The target was Regulator of sigma D from Sodalis glossinidius. Its site was a helical surface combining hydrophobic side chains with acidic and other polar ones.

Target sequence: MLNQLENLAKCVGGNNELIDQWLQARKGLLVAYYHLIGLKPNKEKHTPLDEEALDAFCHQLVDYLSAGHFLVYDSIVPEGESSSTLTYSGLQENTQQIMALYDSHLENAIDHDNYLSFQEALSGVGEALATRFVLEDKLIQQAME

Starting nanobody (VHH) sequence: QVQLVESGGGVVQPGRSLRLSCAASGFDFSRAILGWYRQAPGKQRELVARIGRRSGSTNYADSVKGRFTISRDNSKNTMYLQMNSLKPEDTAVYYCAALDISEEYEVRSYWGQGTQVTVSS

Backbone model:
Amino acid sequence: MLNQLENLAKCVGGNNELIDQWLQARKGLLVAYYHLIGLKPNKEKHTPLDEEALDAFCHQLVDYLSAGHFLVYDSIVPEGESSSTLTYSGLQENTQQIMALYDSHLENAIDHDNYLSFQEALSGVGEALATRFVLEDKLIQQAME
Amino acid sequence: QVQLVESGGGVVQPGRSLRLSCAASGFDFSRAILGWYRQAPGKQRELVARIGRRSGSTNYADSVKGRFTISRDNSKNTMYLQMNSLKPEDTAVYYCAALDISEEYEVRSYWGQGTQVTVSS
Repeated sequence: MLNQLENLAKCVGGNNELIDQWLQARKGLLVAYYHLIGLKPNKEKHTPLDEEALDAFCHQLVDYLSAGHFLVYDSIVPEGESSSTLTYSGLQENTQQIMALYDSHLENAIDHDNYLSFQEALSGVGEALATRFVLEDKLIQQAME
Repeated sequence: QVQLVESGGGVVQPGRSLRLSCAASGFDFSRAILGWYRQAPGKQRELVARIGRRSGSTNYADSVKGRFTISRDNSKNTMYLQMNSLKPEDTAVYYCAALDISEEYEVRSYWGQGTQVTVSS
């Protein structure tokens, strides 16, 4: 227990800036998501999509996923033994799920006028993000233990 | 098997331009999200620019926005970074990176070995 607390403090100190920047990006992503959802005040109304809000969300989404895989997960997953963790495998599957929704329904939503598909994809991405954050928090907690 | 090879780095005067290239092999380049990262001595590696896999949507760090342009040529499996109006603060090792997103196997990230860019004051 004491050695684990010392390891957690050492790990946090060594990766603190990276994890802080990453969690700041998560906040920004959630703000962008709720802003985009908030610009649809009535589900039955046919209000136009806000191109700026959609673009901001999509950019932050891709950046968040990329930062995780490029920088963060490799930094906090121990080499060799952690490559088989269910949490890490779950994050890879979650990325595939989100990117499928993104490619099919979000990237070109304005150009295609597919409002129903857009709403379903946006809801699906929101659910996938909630799942992702749980997995990411587990990964951080496991690296700290 | 997978290779990402950067080229085009060097020493230049402030205000000048460089163009970095990243030649890729061993994976499906067109389905990958691509990025340029840089690391100055004593600093953490940071995003410079990213380009999406299908539409080619781009994002840039605020410090390079308007000066740097990322692009990709899928027929040549090559990504580029055009760096204009270079500043001493741009001095770093520049890395290309690829996130290979497949439905058939796990998502994989790849890194190049890096190319040095030095902007002399």

All structures and outcomes here came from computed predictions of the interface, and no affinity was measured. Numbering is sequential along each chain rather than by an antibody scheme, and residues belong to the binder unless marked as the target's.

In the starting design, which was the first lead, CDR2 faced target V62, D63, D103 and E107. CDR3 ran along target Q92, T95, Q96 and M99, and joined the framework in covering target H69, F70 and L71.

## Candidate 1: G52->L, E103->S

G52 in CDR2 had no stable contact, and E103 in CDR3 only grazed target Q96. For predicted binding, the pair was beneficial, and it became the current lead. L52 packed against target H59, V62 and E107, while the S103 backbone hydrogen-bonded to target Q96. Leucine plausibly filled space that glycine left empty, although neither mutation was tested alone.

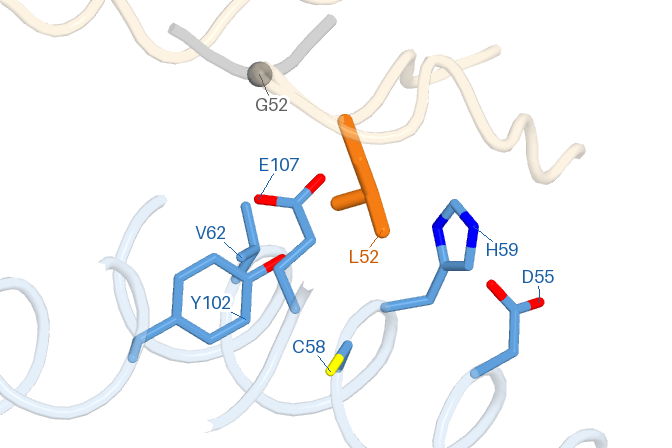
G52->L, with the old residue gray, the new one orange, and target D55, C58, H59, V62, Y102 and E107 blue. Here and below, any dashes link polar atoms that lie close in one sampled model; the description keeps to bonds found in a majority of the models.

## Candidate 2: N59->R, I101->S

N59 rested against target H59, while I101 covered target M99 and made a backbone hydrogen bond to target Q96. The pair was judged a probable loss for modelled binding and was dropped. R59 added a salt bridge to target D63, but S101 kept neither isoleucine contact. Uncovering the methionine may have outweighed the new charge pair.

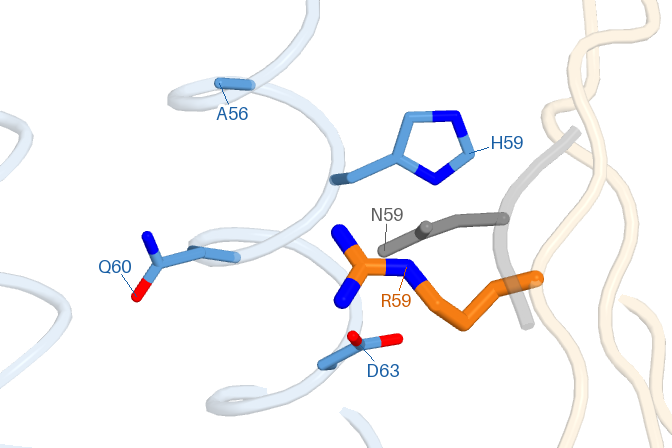
N59->R with target A56, H59, Q60 and D63.

## Candidate 3: E104->R, E106->P

In CDR3, E104 brushed target Q96, and the E106 backbone hydrogen-bonded to it. The mutations weakened predicted binding, and the lead stood. The R104 backbone now bonded to target Q96, while P106 made only marginal contact. Packing lost at I33, R50 and L52 may have contributed.

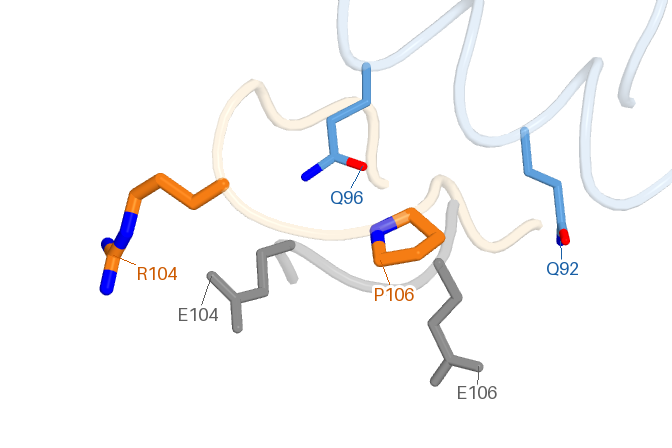
E104->R and E106->P with target Q92 and Q96.

## Candidate 4: R53->Y, R54->K, E106->P

R53 formed a salt bridge with target D103, R54 contacted target E107, and the E106 backbone bonded to target Q96. This variant was predicted to bind more strongly than the current lead and replaced it.

Y53 hydrogen-bonded to target D103 and packed against target M99. K54 paired with target E107 and bonded to the backbone of target D103, while P106 settled against target Q92 and E93. Added packing alongside polar anchoring was a plausible explanation, though proline had also appeared in an unfavorable pair.

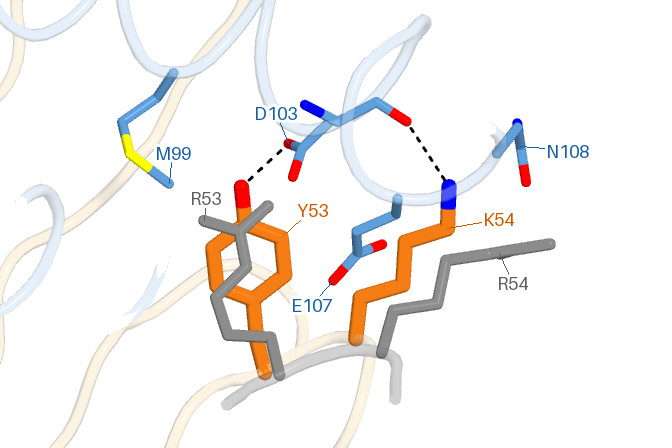
R53->Y and R54->K with target M99, D103, E107 and N108.

## Candidate 5: Y53->V, N59->Y

Y53 engaged target M99 and D103, and N59 now hydrogen-bonded to target D63. When both mutations were introduced, computed binding was greatly weakened, and they were discarded. Neither new residue held a contact, the binder shifted, and R50 lost its salt bridge to target D63. CDR2's polar contacts probably helped to position the binder.

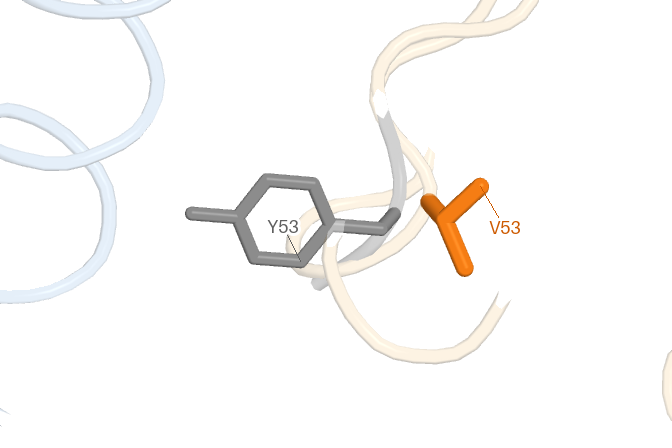
Y53->V, with the old binder overlaid on the new pose and no target residue near enough to draw.

## Candidate 6: L99->F, V107->I

L99 lay against target H69 and F70. V107 touched target T95 and Q96 and shared a backbone hydrogen bond with target Q92. For predicted binding, enlarging both was very harmful, and the lead stood. F99 reached target T95 and I107 reached target M99, but the backbone bonds from positions 102, 103 and 107 disappeared. The extra bulk may have displaced CDR3.

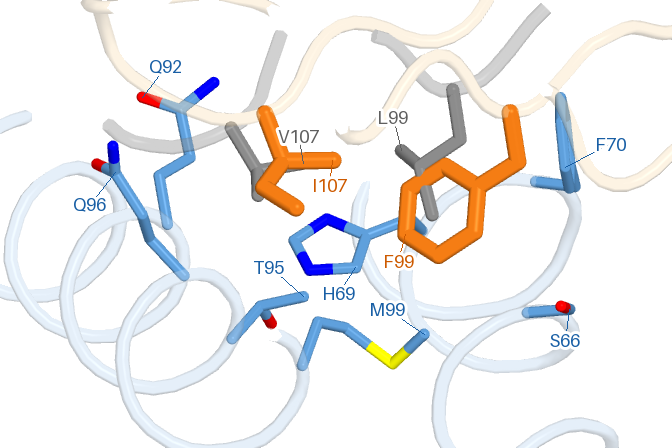
L99->F and V107->I with target S66, H69, F70, Q92, T95, Q96 and M99.

## Candidate 7: L52->N, K54->R, L99->F

L52 contacted target V62, K54 held target D103 and E107, and L99 met target H69 and F70. The combination amounted to a large loss for modelled binding and was rejected. R54 gained contacts, but N52 scarcely reached the target and F99 lost target H69. The binder moved, separating Y37 from target F70 and L71. Poorer hydrophobic fit at either former leucine was a possible cause.

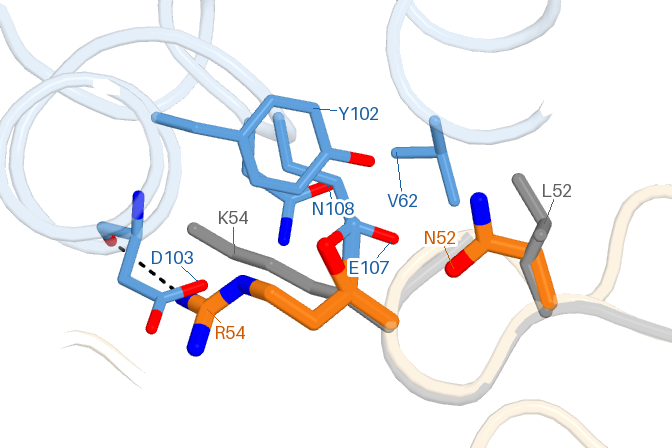
L52->N and K54->R with target V62, Y102, D103, E107 and N108, the old binder overlaid on the new pose.

## Candidate 8: K54->R, S103->K, Y105->K

K54 formed a salt bridge with target E107, and the S103 and Y105 backbones bonded to target Q96. The mutations reduced expected binding and were not kept. R54 preserved the lysine's contacts and added a hydrogen bond to target N108. K103 retained its backbone bond but K105 did not, suggesting a less settled CDR3.

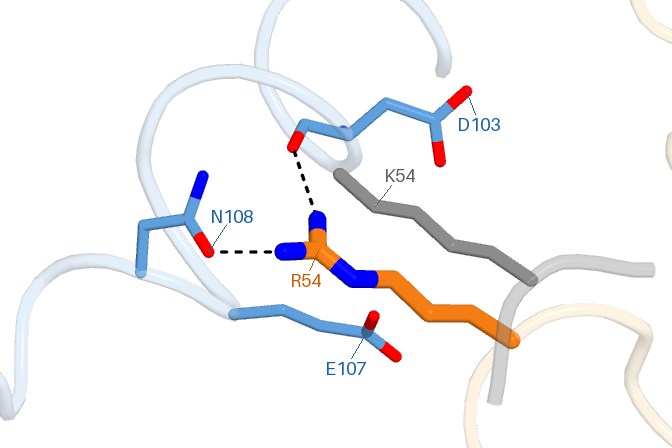
K54->R with target D103, E107 and N108.

## Candidate 9: R50->H, L52->I

R50 paired with target D63, and L52 rested on target V62. The variant was predicted to bind far less strongly than the current lead, which was retained. H50 hydrogen-bonded to target D63, and I52 added packing against target Y102. Histidine is shorter than arginine and mostly neutral, so the missing salt bridge was a likely cost, though Y53 and K54 also lost contacts.

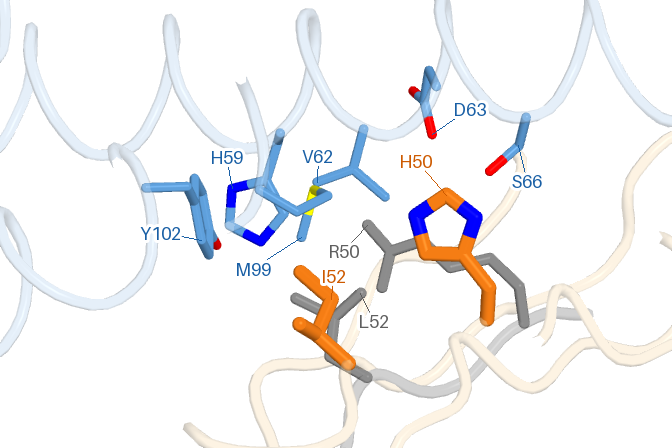
R50->H and L52->I with target H59, V62, D63, S66, M99 and Y102.

## Candidate 10: I33->S, R50->H, E104->S

I33 in CDR1 skimmed target V62, S66 and M99, R50 paired with target D63, and E104 grazed target Q96. With these mutations introduced, modelled binding was weakened, and the lead stood. In a shifted pose, S33 hydrogen-bonded to target S66, H50 met target A67 and F70, and the S104 backbone bonded to target Q96. These contacts apparently did not offset the lost salt bridge and framework packing against target L71.

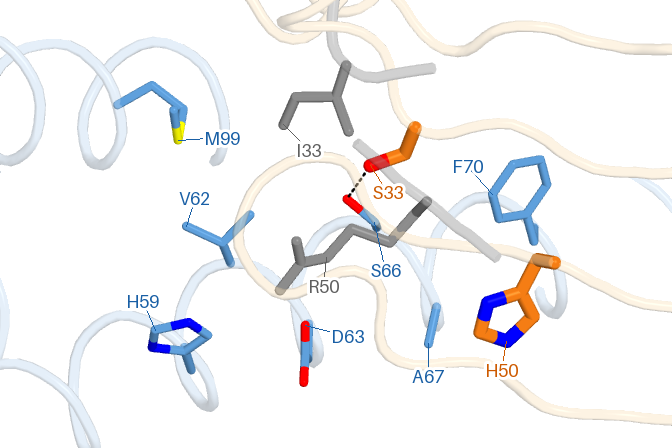
I33->S and R50->H with target H59, V62, D63, S66, A67, F70 and M99.

## Candidate 11: L99->V, Y105->T, P106->S

L99 touched target H69 and F70, the Y105 backbone bonded to target Q96, and P106 lay on target Q92 and E93. For computed binding, the set was very harmful, and it was discarded. V99 kept both partners, but T105 and S106 made only glancing contact, and S102 lost its bond to target Q96. Removing the rigid proline may have loosened the loop.

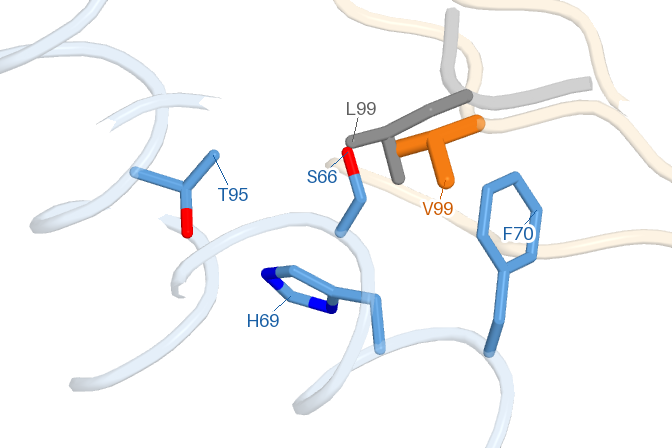
L99->V with target S66, H69, F70 and T95.

## Candidate 12: Y105->K, S109->I

The Y105 backbone bonded to target Q96, and S109 touched target F70. The pair registered as a loss for predicted binding and was dropped. K105 kept the bond and I109 added target H69, but Y53, L99 and P106 each lost some packing. Contacts at the mutated positions did not explain the result.

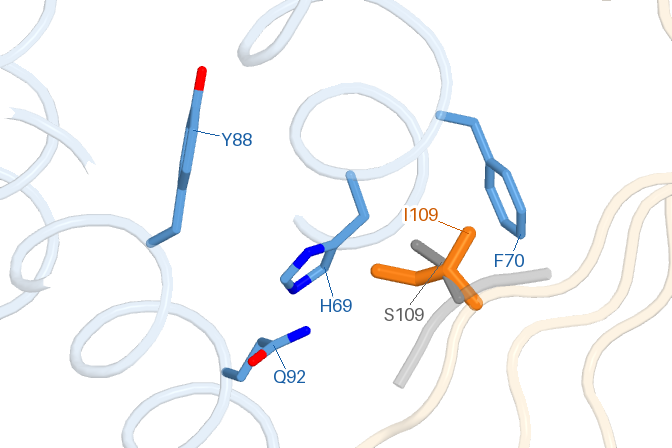
S109->I with target H69, F70, Y88 and Q92.

## Candidate 13: N59->E, Y110->I

N59 hydrogen-bonded to target D63, and Y110 lightly touched target F70. The mutations weakened modelled binding and were rejected. E59 placed a negative charge beside target D63, while I110 had no lasting contact. Repulsion between the carboxylates was the likeliest cause.

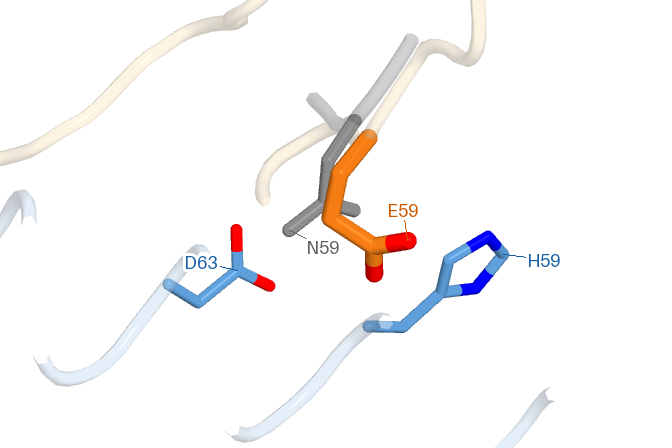
N59->E with target H59 and D63.

## Candidate 14: Y53->R, S103->A

Y53 engaged target M99 and D103, and the S103 backbone bonded to target Q96. The variant was expected to bind about as strongly as the current lead, which stayed. R53 formed a salt bridge with target D103, perhaps compensating for the ring's packing. A103 kept the backbone bond, which needs no serine hydroxyl.

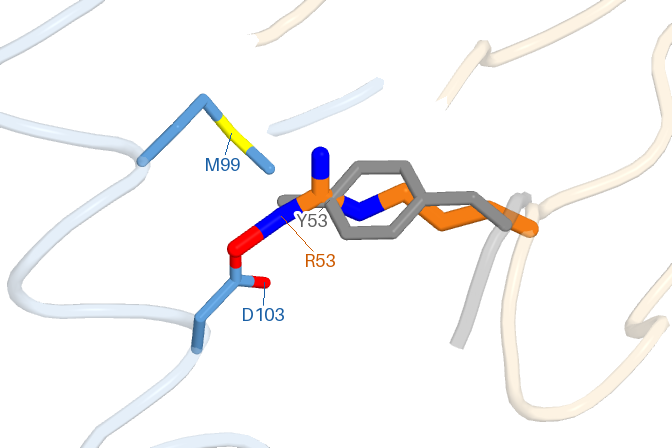
Y53->R with target M99 and D103.

## Candidate 15: Y105->D, S109->A

Y105 reached target Q96 through its backbone, and S109 contacted target F70. When both were replaced, predicted binding was essentially unchanged, and the lead stood. D105 preserved the hydrogen bond, and A109 touched target H69 and F70. The aromatic ring at position 105 thus appeared dispensable.

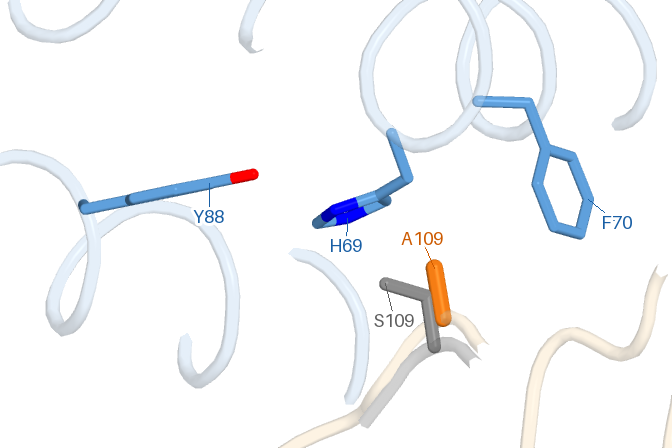
S109->A with target H69, F70 and Y88.

## Candidate 16: I101->V, S109->I

I101 rested on target M99, and S109 on target F70. For computed binding, the pair was beneficial, and it became the current lead. V101 retained target M99, I109 spanned target H69, F70 and Q92, and V107 gained packing against target Q92. Broader hydrophobic coverage probably helped, but S109->I had fared worse alongside Y105->K, so its own contribution remained unresolved.

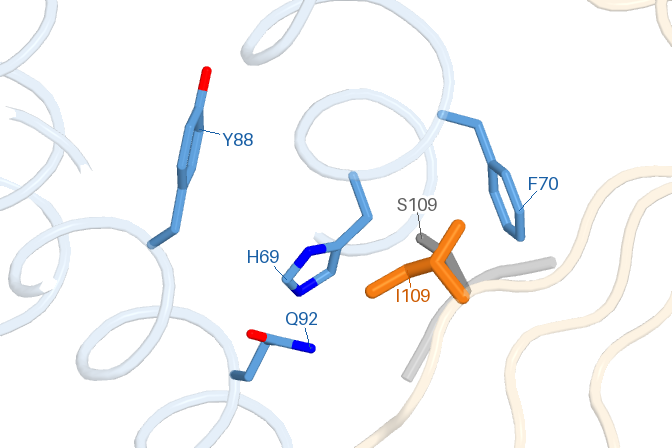
S109->I with target H69, F70, Y88 and Q92.

## Final design

Candidate 16 was the best overall, with a confidently modelled interface and far better predicted binding than the start. It carried G52->L, R53->Y, R54->K, I101->V, E103->S, E106->P and S109->I.

Final sequence: QVQLVESGGGVVQPGRSLRLSCAASGFDFSRAILGWYRQAPGKQRELVARILYKSGSTNYADSVKGRFTISRDNSKNTMYLQMNSLKPEDTAVYYCAALDVSSEYPVRIYWGQGTQVTVSS

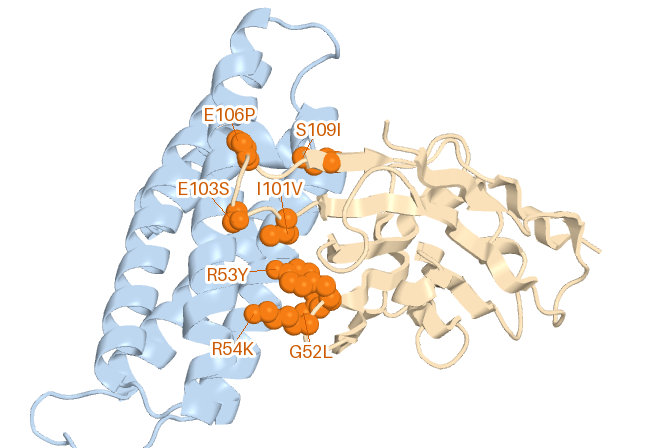
The final complex, with the target pale blue, the binder pale orange and side chains differing from the start as orange spheres.

## What the target favored

Because mutations were always combined, single-position preferences are inferences. In CDR2, the predictions favored partners for the acidic residues: R50 and N59 for target D63, tyrosine or arginine at position 53 for target D103, and K54 for target E107, with leucine at position 52.

Around target H69, F70 and L71, they favored hydrophobic cover from Y37, L99, I109 and W111, and at target M99 an aliphatic residue at position 101. CDR3 held target Q92 and Q96 through backbone hydrogen bonds and packing by P106 and V107, while alanine at position 103 and aspartate at 105 were tolerated.

The predictions argued against histidine at binder position 50, valine at 53, an acidic or bulky residue at 59, phenylalanine at 99 and lysine at 105. Added contacts tended not to pay when the salt bridge to target D63 or the framework's hold on target L71 was lost.